Q: The target is an antibiotic biosynthesis monooxygenase from Conexibacter: MAGVVHIPWYATVFRQDRVAAALQEVAPIALRYGATEIQIHQSRDDRYRFTHMIWFESRLAWETFWEGPEMVQFRARYAGWYQVPVLYVWHEVIARYEVEPAEEAPVAVEAPAPAADEAA

The starting binder is a nanobody, numbered sequentially along its chain: QVKLEESGGGLVQAGGSLRLSCAASGSTSSIVVMGWFRQAPGKEREFVADIFWETGSTYYADSVKGRFTIYRDNYKNTVYLQMNSLKPEDTAVYYCNADLEGSKEDYWGQGTQVTVSS

Computed backbone of the complex, before any changes:
């Protein structure tokens, strides 16, 4: 089943910027393991706190990535930069909403070209 | 074990330039990243710039982007911070820092004072 994992990284003293950099370098590797979206959020309330979210098509794909050679090496190489244990949580996405992109509605409409039908 | 020695600090007028150096010695083969932090009186130590050893990738605090450049000399295990367009707000003790692969301890230099007069 598809889902999203939340990985809670917490940087050790003075390593918040290094963790931010290292996570950005390693994150795209999840795409090779079947990840469909990756977001890394750094808290504005506590710059040491990160929420690293990865959408996978299956829990098995997530587990294969997490225990794969790249992520095992990442955790070993940067041991000491983040607090342990890293207690990730697997989630089912139960709802998602977003604002419709403007080019679907208003910018194409203002031109006198033949119209695609606009929502509502 | 790694020892870090900074140099190049001093007094400079606003708009001026300085170059800081940080030489690493000891067991330097495990260095993953070296960089610069600074601490102004009464403030917390803050990140300035990093250079990752393997990739050469550089990262900067927003407050210094476009004015400061970090680079390394591979032959000397030395990192430099070129500081241009200096502002009084850049006044601080600048510390070199290094992290080694797999180590929980980081390594700090003793610091070098940079004072920017208005």
């Amino acid at each position: 089943m598809a889902g999203v994992v939340h990985i809670p990284w917490y940087a050790t003293v003075f390593r918040q910027d290094r963790v931010a950099a290292a996570l950005q370098e390693v994150a795209p590797i999840a795409l090779r393991y079947g990840a469909t979206e990756i977001q890394i959020h750094q808290s504005r309330d506590d710059r040491y706190r990160f929420t690293h979210m990865i959408w996978f098509e299956s829990r098995l794909a997530w587990e294969t990535f997490w225990e794969g050679p790249e992520m095992v090496q990442f955790r070993a190489r940067y041991a000491g930069w983040y607090q342990v244990p890293v207690l990730y949580v697997w989630h089912e996405v139960i709802a998602r909403y977003e604002v419709e992109p403007a080019e679907e509605a208003p910018v194409a409409v203002e031109a006198p070209a033949p119209a695609a039908d606009e929502a509502a | 074990q790694v020892k870090l020695e900074e140099s190049g600090g001093g007094l400079v007028q606003a708009g001026g330039s300085l170059r800081l150096s940080c030489a690493a010695s000891g067991s330097t083969s495990s260095i993953v990243v070296m960089g610069w932090f600074r601490q102004a009186p009464g403030k917390e130590r803050e990140f300035v710039a990093d250079i990752f050893w393997e990739t050469g990738s550089t990262y900067y605090a927003d407050s210094v982007k476009g004015r400061f450049t970090i680079y390394r000399d591979n032959y000397k295990n030395t990192v430099y911070l070129q500081m241009n367009s200096l502002k009084p707000e850049d006044t601080a003790v600048y510390y070199c820092n290094a992290d080694l692969e797999g180590s929980k301890e980081d390594y700090w230099g003793q610091g070098t004072q940079v004072t920017v007069s208005s």

A: All structures and changes in binding here are computed, not measured.

Q: In the binder's CDR3, Asp99 forms salt bridges with target Arg15 and Arg18, and touches and hydrogen-bonds to Trp81. Does D99S strengthen predicted binding?

A: No, predicted binding gets much weaker. The mutant has no reliable pose, so any explanation is tentative, but this particular design may depend on a negative charge between the arginines.

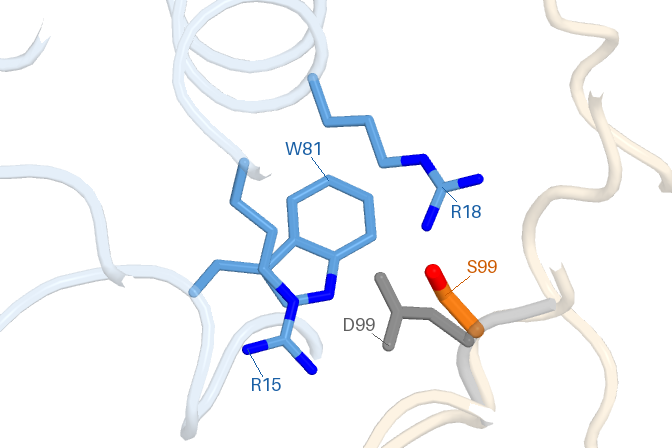
D99S overlaid on the starting pose near target Arg15, Arg18 and Trp81, with the old side chain gray, the new one orange and target residues blue. The close-ups each come from a single predicted structure, whose polar contacts are dashed; only those that persist from model to model count as bonds in the text.

Q: Binder Asp50 in CDR2 makes a salt bridge with target Arg18, and Glu101 in CDR3 rests against target Arg77. Does D50L/E101D lose or gain affinity?

A: It gains predicted affinity and becomes the reference, the best design so far. Leu50 keeps nonpolar contact with Arg18, Asp101 adds a salt bridge to Arg77, and binder Phe52 reaches target Ala22. Leucine may suit arginine's hydrocarbon stem, but this mutant cannot separate the swaps.

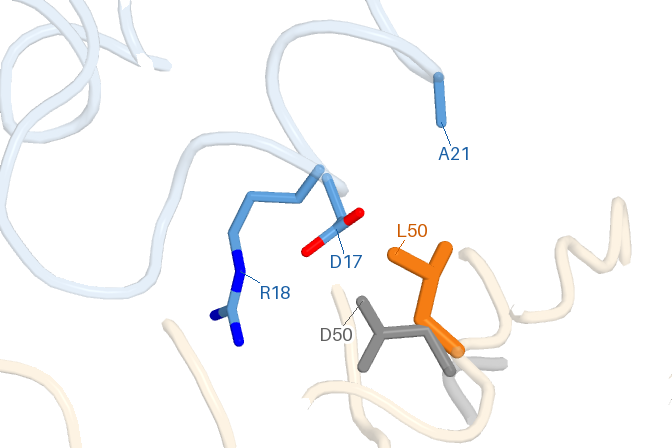
D50L beside target Asp17, Arg18 and Ala21.

Q: Binder Lys104 touches target Gly80 and has a backbone hydrogen bond to Arg15. Is K104S a poorer binder than the reference?

A: No, it is predicted to be equivalent, so Lys104 stays. Serine loses Gly80 but keeps the backbone bond, suggesting that the side chain adds little.

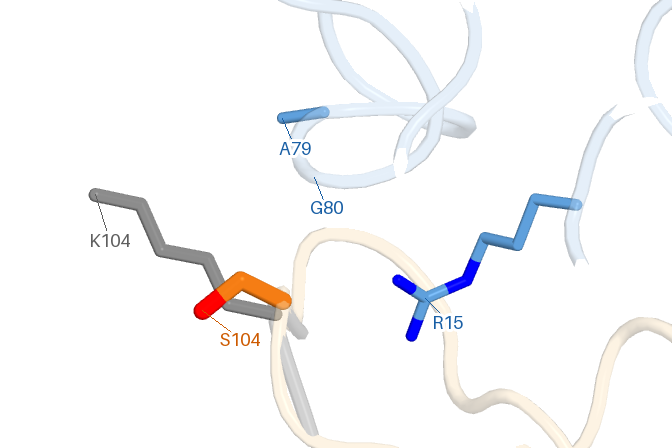
K104S beside target Arg15, Ala79 and Gly80.

Q: Binder Phe52 in CDR2 lies against target Ala21, Ala22, Tyr78 and Trp81, while Asp99 pairs with the arginines. Would F52P/D99N be preferred?

A: No, the reference is predicted to bind far better. Pro52 only grazes target Glu25. Asn99 hydrogen-bonds to Arg18 and touches Trp81 without salt bridges, and the binder's Phe37 and Arg45 leave target Phe14. Lost hydrophobic contact, lost charge or both could be responsible.

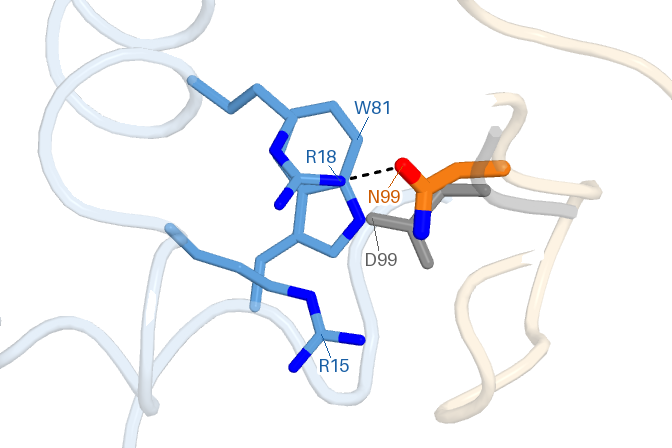
D99N beside target Arg15, Arg18 and Trp81.

Q: Binder Tyr59 touches target Ala21 and hydrogen-bonds to Glu25, near Phe52's hydrophobic patch. What would you expect F52V/Y59W to do?

A: Probably weaken binding greatly. Val52 just brushes Glu25 and Tyr78, while Trp59 touches Ala21 and Gln24 without the hydrogen bond. Valine may be too short to span the patch, though either swap could contribute.

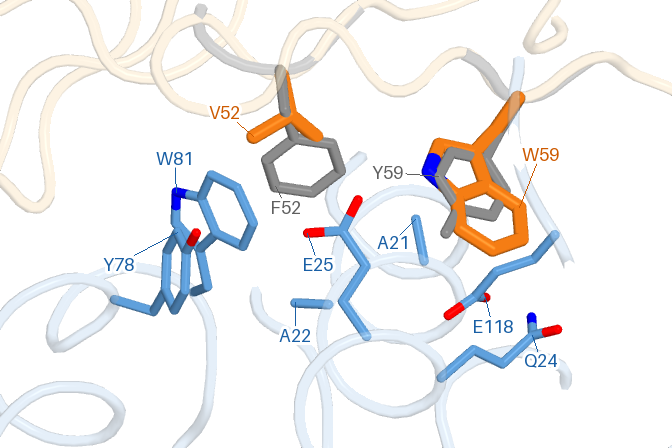
F52V/Y59W near target Ala21, Ala22, Gln24, Glu25, Tyr78 and Trp81.

Q: Binder Val32 in CDR1 sits against target Arg77 and Tyr78. Would swapping in V32T be an upgrade?

A: No, a predicted downgrade. Threonine keeps Arg77 but loses Tyr78. It is similar in shape to valine, so its hydroxyl probably suits the aromatic neighbor less well than a methyl does.

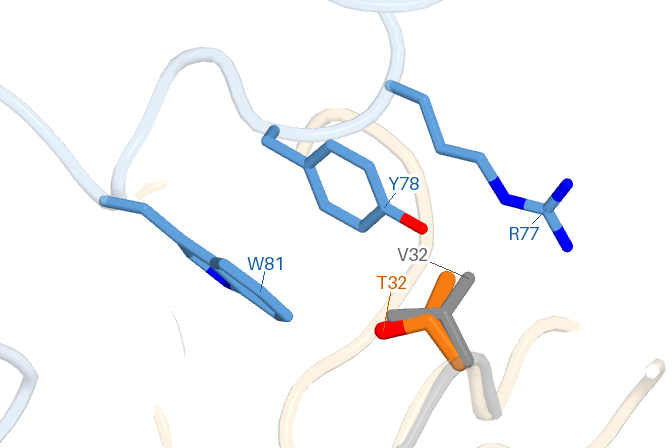
V32T beside target Arg77, Tyr78 and Trp81.

Q: In the current reference, binder Asp99 still engages target Arg15, Arg18 and Trp81. Does D99S strengthen binding here?

A: No, predicted binding stays about the same, and Asp99 is kept. Ser99 only touches Trp81. Binder Phe37 and Arg45 leave target Phe14, while Leu50, Thr55 and Tyr59 gain contacts with target Ala21, Glu25 and Gln24, respectively. That shift may compensate, but a swap so costly earlier evidently depends on its background.

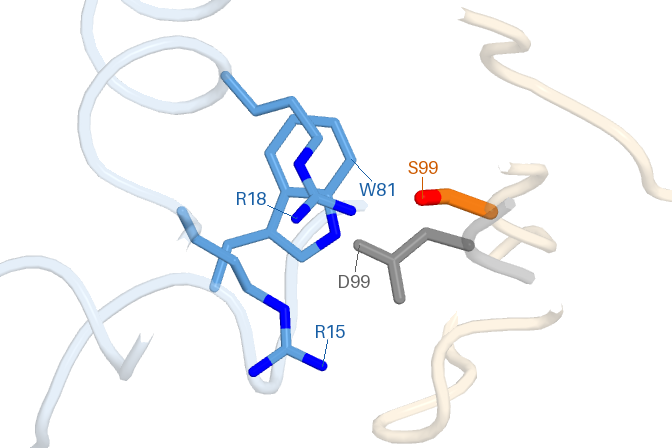
D99S beside target Arg15, Arg18 and Trp81.

Q: Binder Phe52 covers target Ala21, Ala22, Tyr78 and Trp81. Does F52M lose or gain affinity?

A: It gains predicted affinity and is the new reference. Methionine keeps those contacts and adds Glu25. Binder Thr55 now hydrogen-bonds to Glu25, and Leu50 reaches target Asp17. A long, flexible hydrophobic chain may fit this patch better than a rigid ring, with the reach that proline and valine lack.

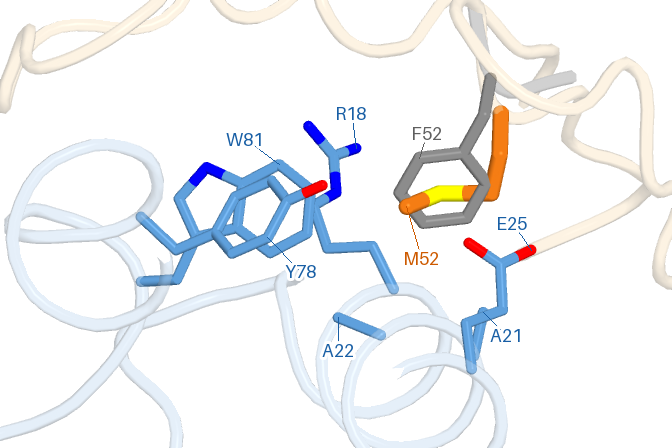
F52M among target Arg18, Ala21, Ala22, Glu25, Tyr78 and Trp81.

Q: Binder Asp101 leans on target Arg77 and forms a salt bridge with it. Is D101P a poorer binder?

A: Yes, it is predicted to be poorer. Proline hardly meets Arg77, and binder Lys104 loses target Gly80. Removing the charge and stiffening the loop may both hurt.

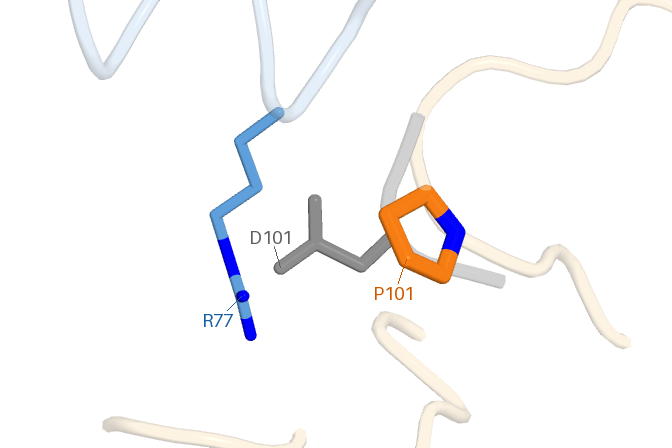
D101P beside target Arg77.

Q: Would D101E, at that same salt bridge to target Arg77, be preferred over the reference?

A: No, neither is predicted to bind better, so Asp101 stays. Glutamate keeps the contact and the salt bridge, so either acid seems to serve. This hints that D50L drove the earlier paired gain, although the background has since changed.

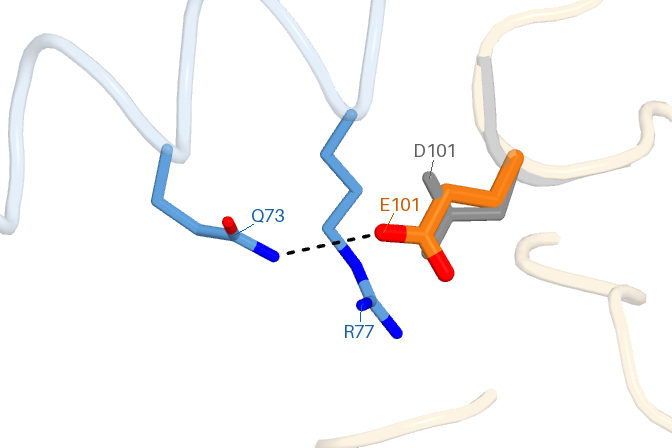
D101E beside target Gln73 and Arg77.

Q: Binder Asp106, late in CDR3, touches target Arg15. What would you expect from D106W?

A: Probably much weaker binding. No dependable pose emerges, so there are no new contacts to interpret. The large ring may simply not fit beside Arg15.

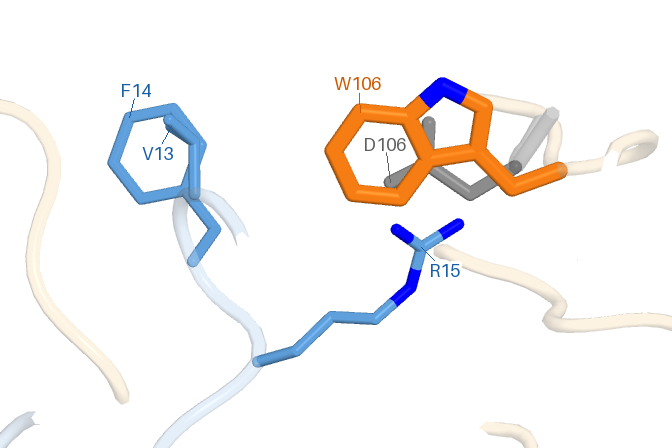
D106W overlaid on the reference pose near target Val13, Phe14 and Arg15.

Q: Binder Leu50 contacts target Asp17 and Arg18, and Gly102 makes a backbone-to-backbone hydrogen bond with target Arg77. Is L50I/G102T an upgrade?

A: No, a predicted downgrade. Ile50 keeps Arg18 but loses Asp17, while Thr102 retains the bond. Both new residues branch close to the backbone, which could spoil the fit at either site.

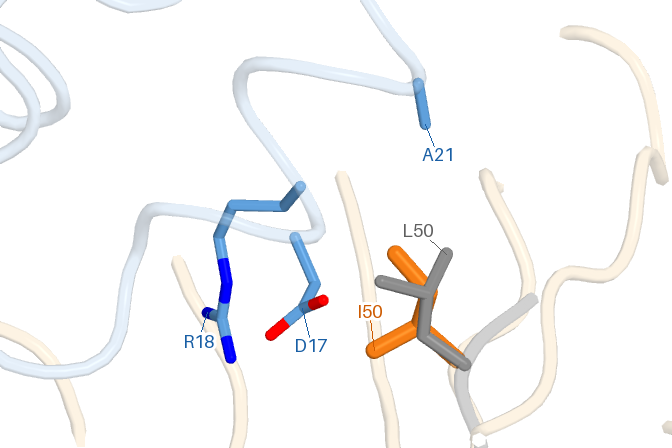
L50I beside target Asp17, Arg18 and Ala21.

Q: Binder Val32 now touches target Arg77, Tyr78 and Trp81. Does V32W strengthen binding?

A: No, predicted binding gets far weaker. Tryptophan touches Arg77 and Tyr78 and even hydrogen-bonds to Tyr78, but loses Trp81. Together with the threonine result, this suggests a site for something small and nonpolar.

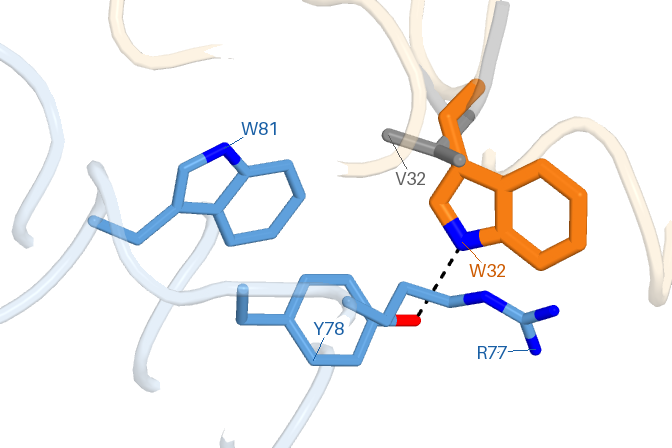
V32W beside target Arg77, Tyr78 and Trp81.

Q: Binder Tyr59 rests on target Ala21. Does Y59W alone lose or gain affinity?

A: Neither, by the prediction, so Tyr59 remains. Tryptophan keeps Ala21 and adds Gln24, apparently with room to spare. That points to F52V as the likelier cause of the earlier paired loss, though the reference differed then.

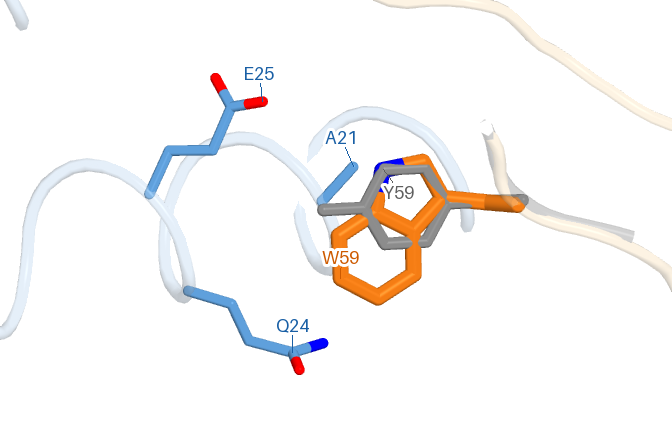
Y59W beside target Ala21, Gln24 and Glu25.

Q: Binder Asn97 hydrogen-bonds to target Arg18, and Asp106 touches target Arg15. Is N97L/D106L a poorer binder?

A: Yes, far poorer in the prediction. Leu97 meets Arg18 without a hydrogen bond, and Leu106 lies against Phe14 and Arg15. The arginines' charged tips probably miss their polar partners, but the swaps' separate costs are unknown.

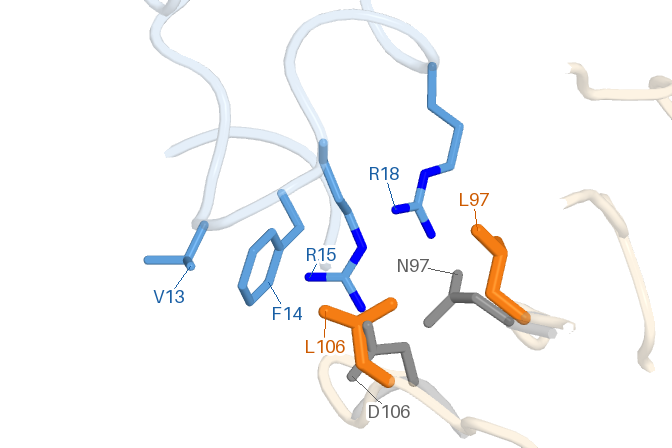
N97L/D106L near target Val13, Phe14, Arg15 and Arg18.

Q: Binder Glu54 in CDR2 forms a salt bridge with target Arg77. Would E54Q be preferred?

A: No, neither is expected to bind better, and Glu54 stays. Glutamine only skims Arg77. The bridge may be dispensable because binder Asp101 also pairs with that arginine.

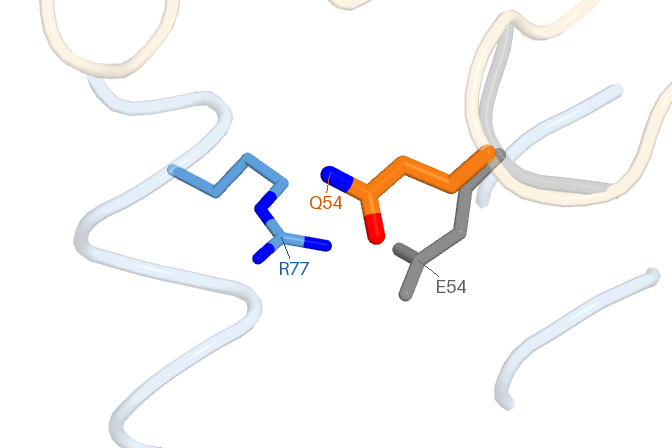
E54Q beside target Arg77.

Q: Binder Leu50 sits against target Asp17 and Arg18, and Gly102 bonds to the backbone of target Arg77. What would you expect from L50G/G102P?

A: Probably a large drop in binding. Neither new residue keeps a stable contact, and binder Met52, Asp101 and Lys104 lose interactions too. Glycine has no side chain to cover Arg18, and proline has no backbone NH to donate, so either could be responsible.

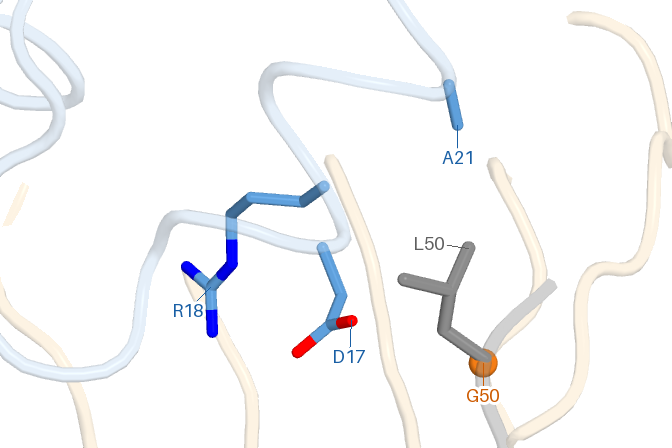
L50G beside target Asp17, Arg18 and Ala21.

Q: With binder Gly102 bonded to target Arg77 and Asp106 against target Arg15, would G102A/D106S be an upgrade?

A: No, more of a wash in the prediction, so the reference stands. Ala102 keeps the backbone bond, and Ser106 lightly touches Arg15 and Arg18. Small residues seem tolerated at both positions, with no strict need for charge at 106.

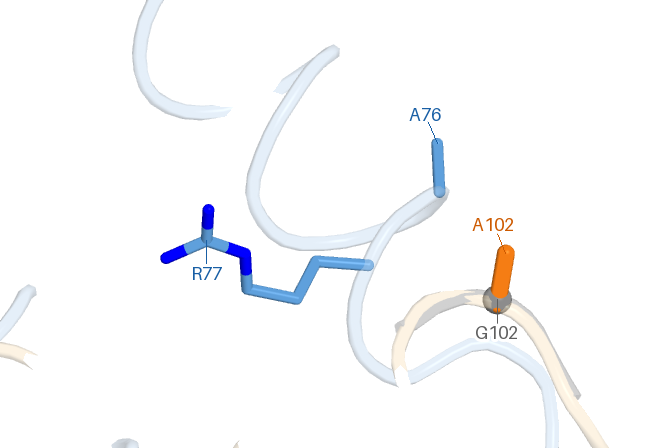
G102A beside target Ala76 and Arg77.

Q: Which design is best overall?

A: The one carrying D50L/F52M/E101D, predicted to bind far better than the start: QVKLEESGGGLVQAGGSLRLSCAASGSTSSIVVMGWFRQAPGKEREFVALIMWETGSTYYADSVKGRFTIYRDNYKNTVYLQMNSLKPEDTAVYYCNADLDGSKEDYWGQGTQVTVSS

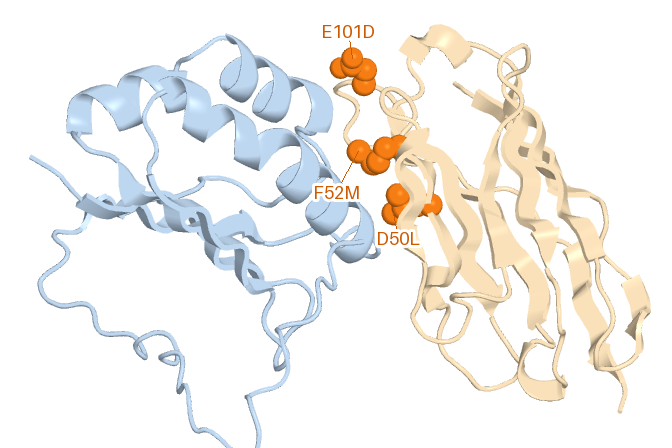
The final complex, with the target pale blue, the binder pale orange and side chains that differ from the start as orange spheres.

Q: What does this target want from a binder?

A: The predictions favor well-fitted hydrophobic side chains against its helices: methionine at binder position 52 across target Ala21, Ala22, Tyr78 and Trp81, valine at 32 by Tyr78 and Trp81, and leucine at 50 against Asp17 and Arg18. The binder's Phe37, Arg45 and Trp108 meet target Phe14, though none is varied here.

For target Arg15, Arg18 and Arg77, they favor polar partners on CDR3: Asn97, an acid at 101, a small polar residue at 106, and Asp99, whose importance depends on the background. Glycine or alanine at 102 preserves the backbone bond to Arg77. Binder positions 54, 59 and 104 tolerate the swaps tried.

They disfavor tryptophan at 32 or 106, threonine at 32 and proline at 101. On the less certain evidence of paired swaps, they also disfavor short residues at 52, glycine or isoleucine at 50, proline or threonine at 102, and leucines at 97 and 106.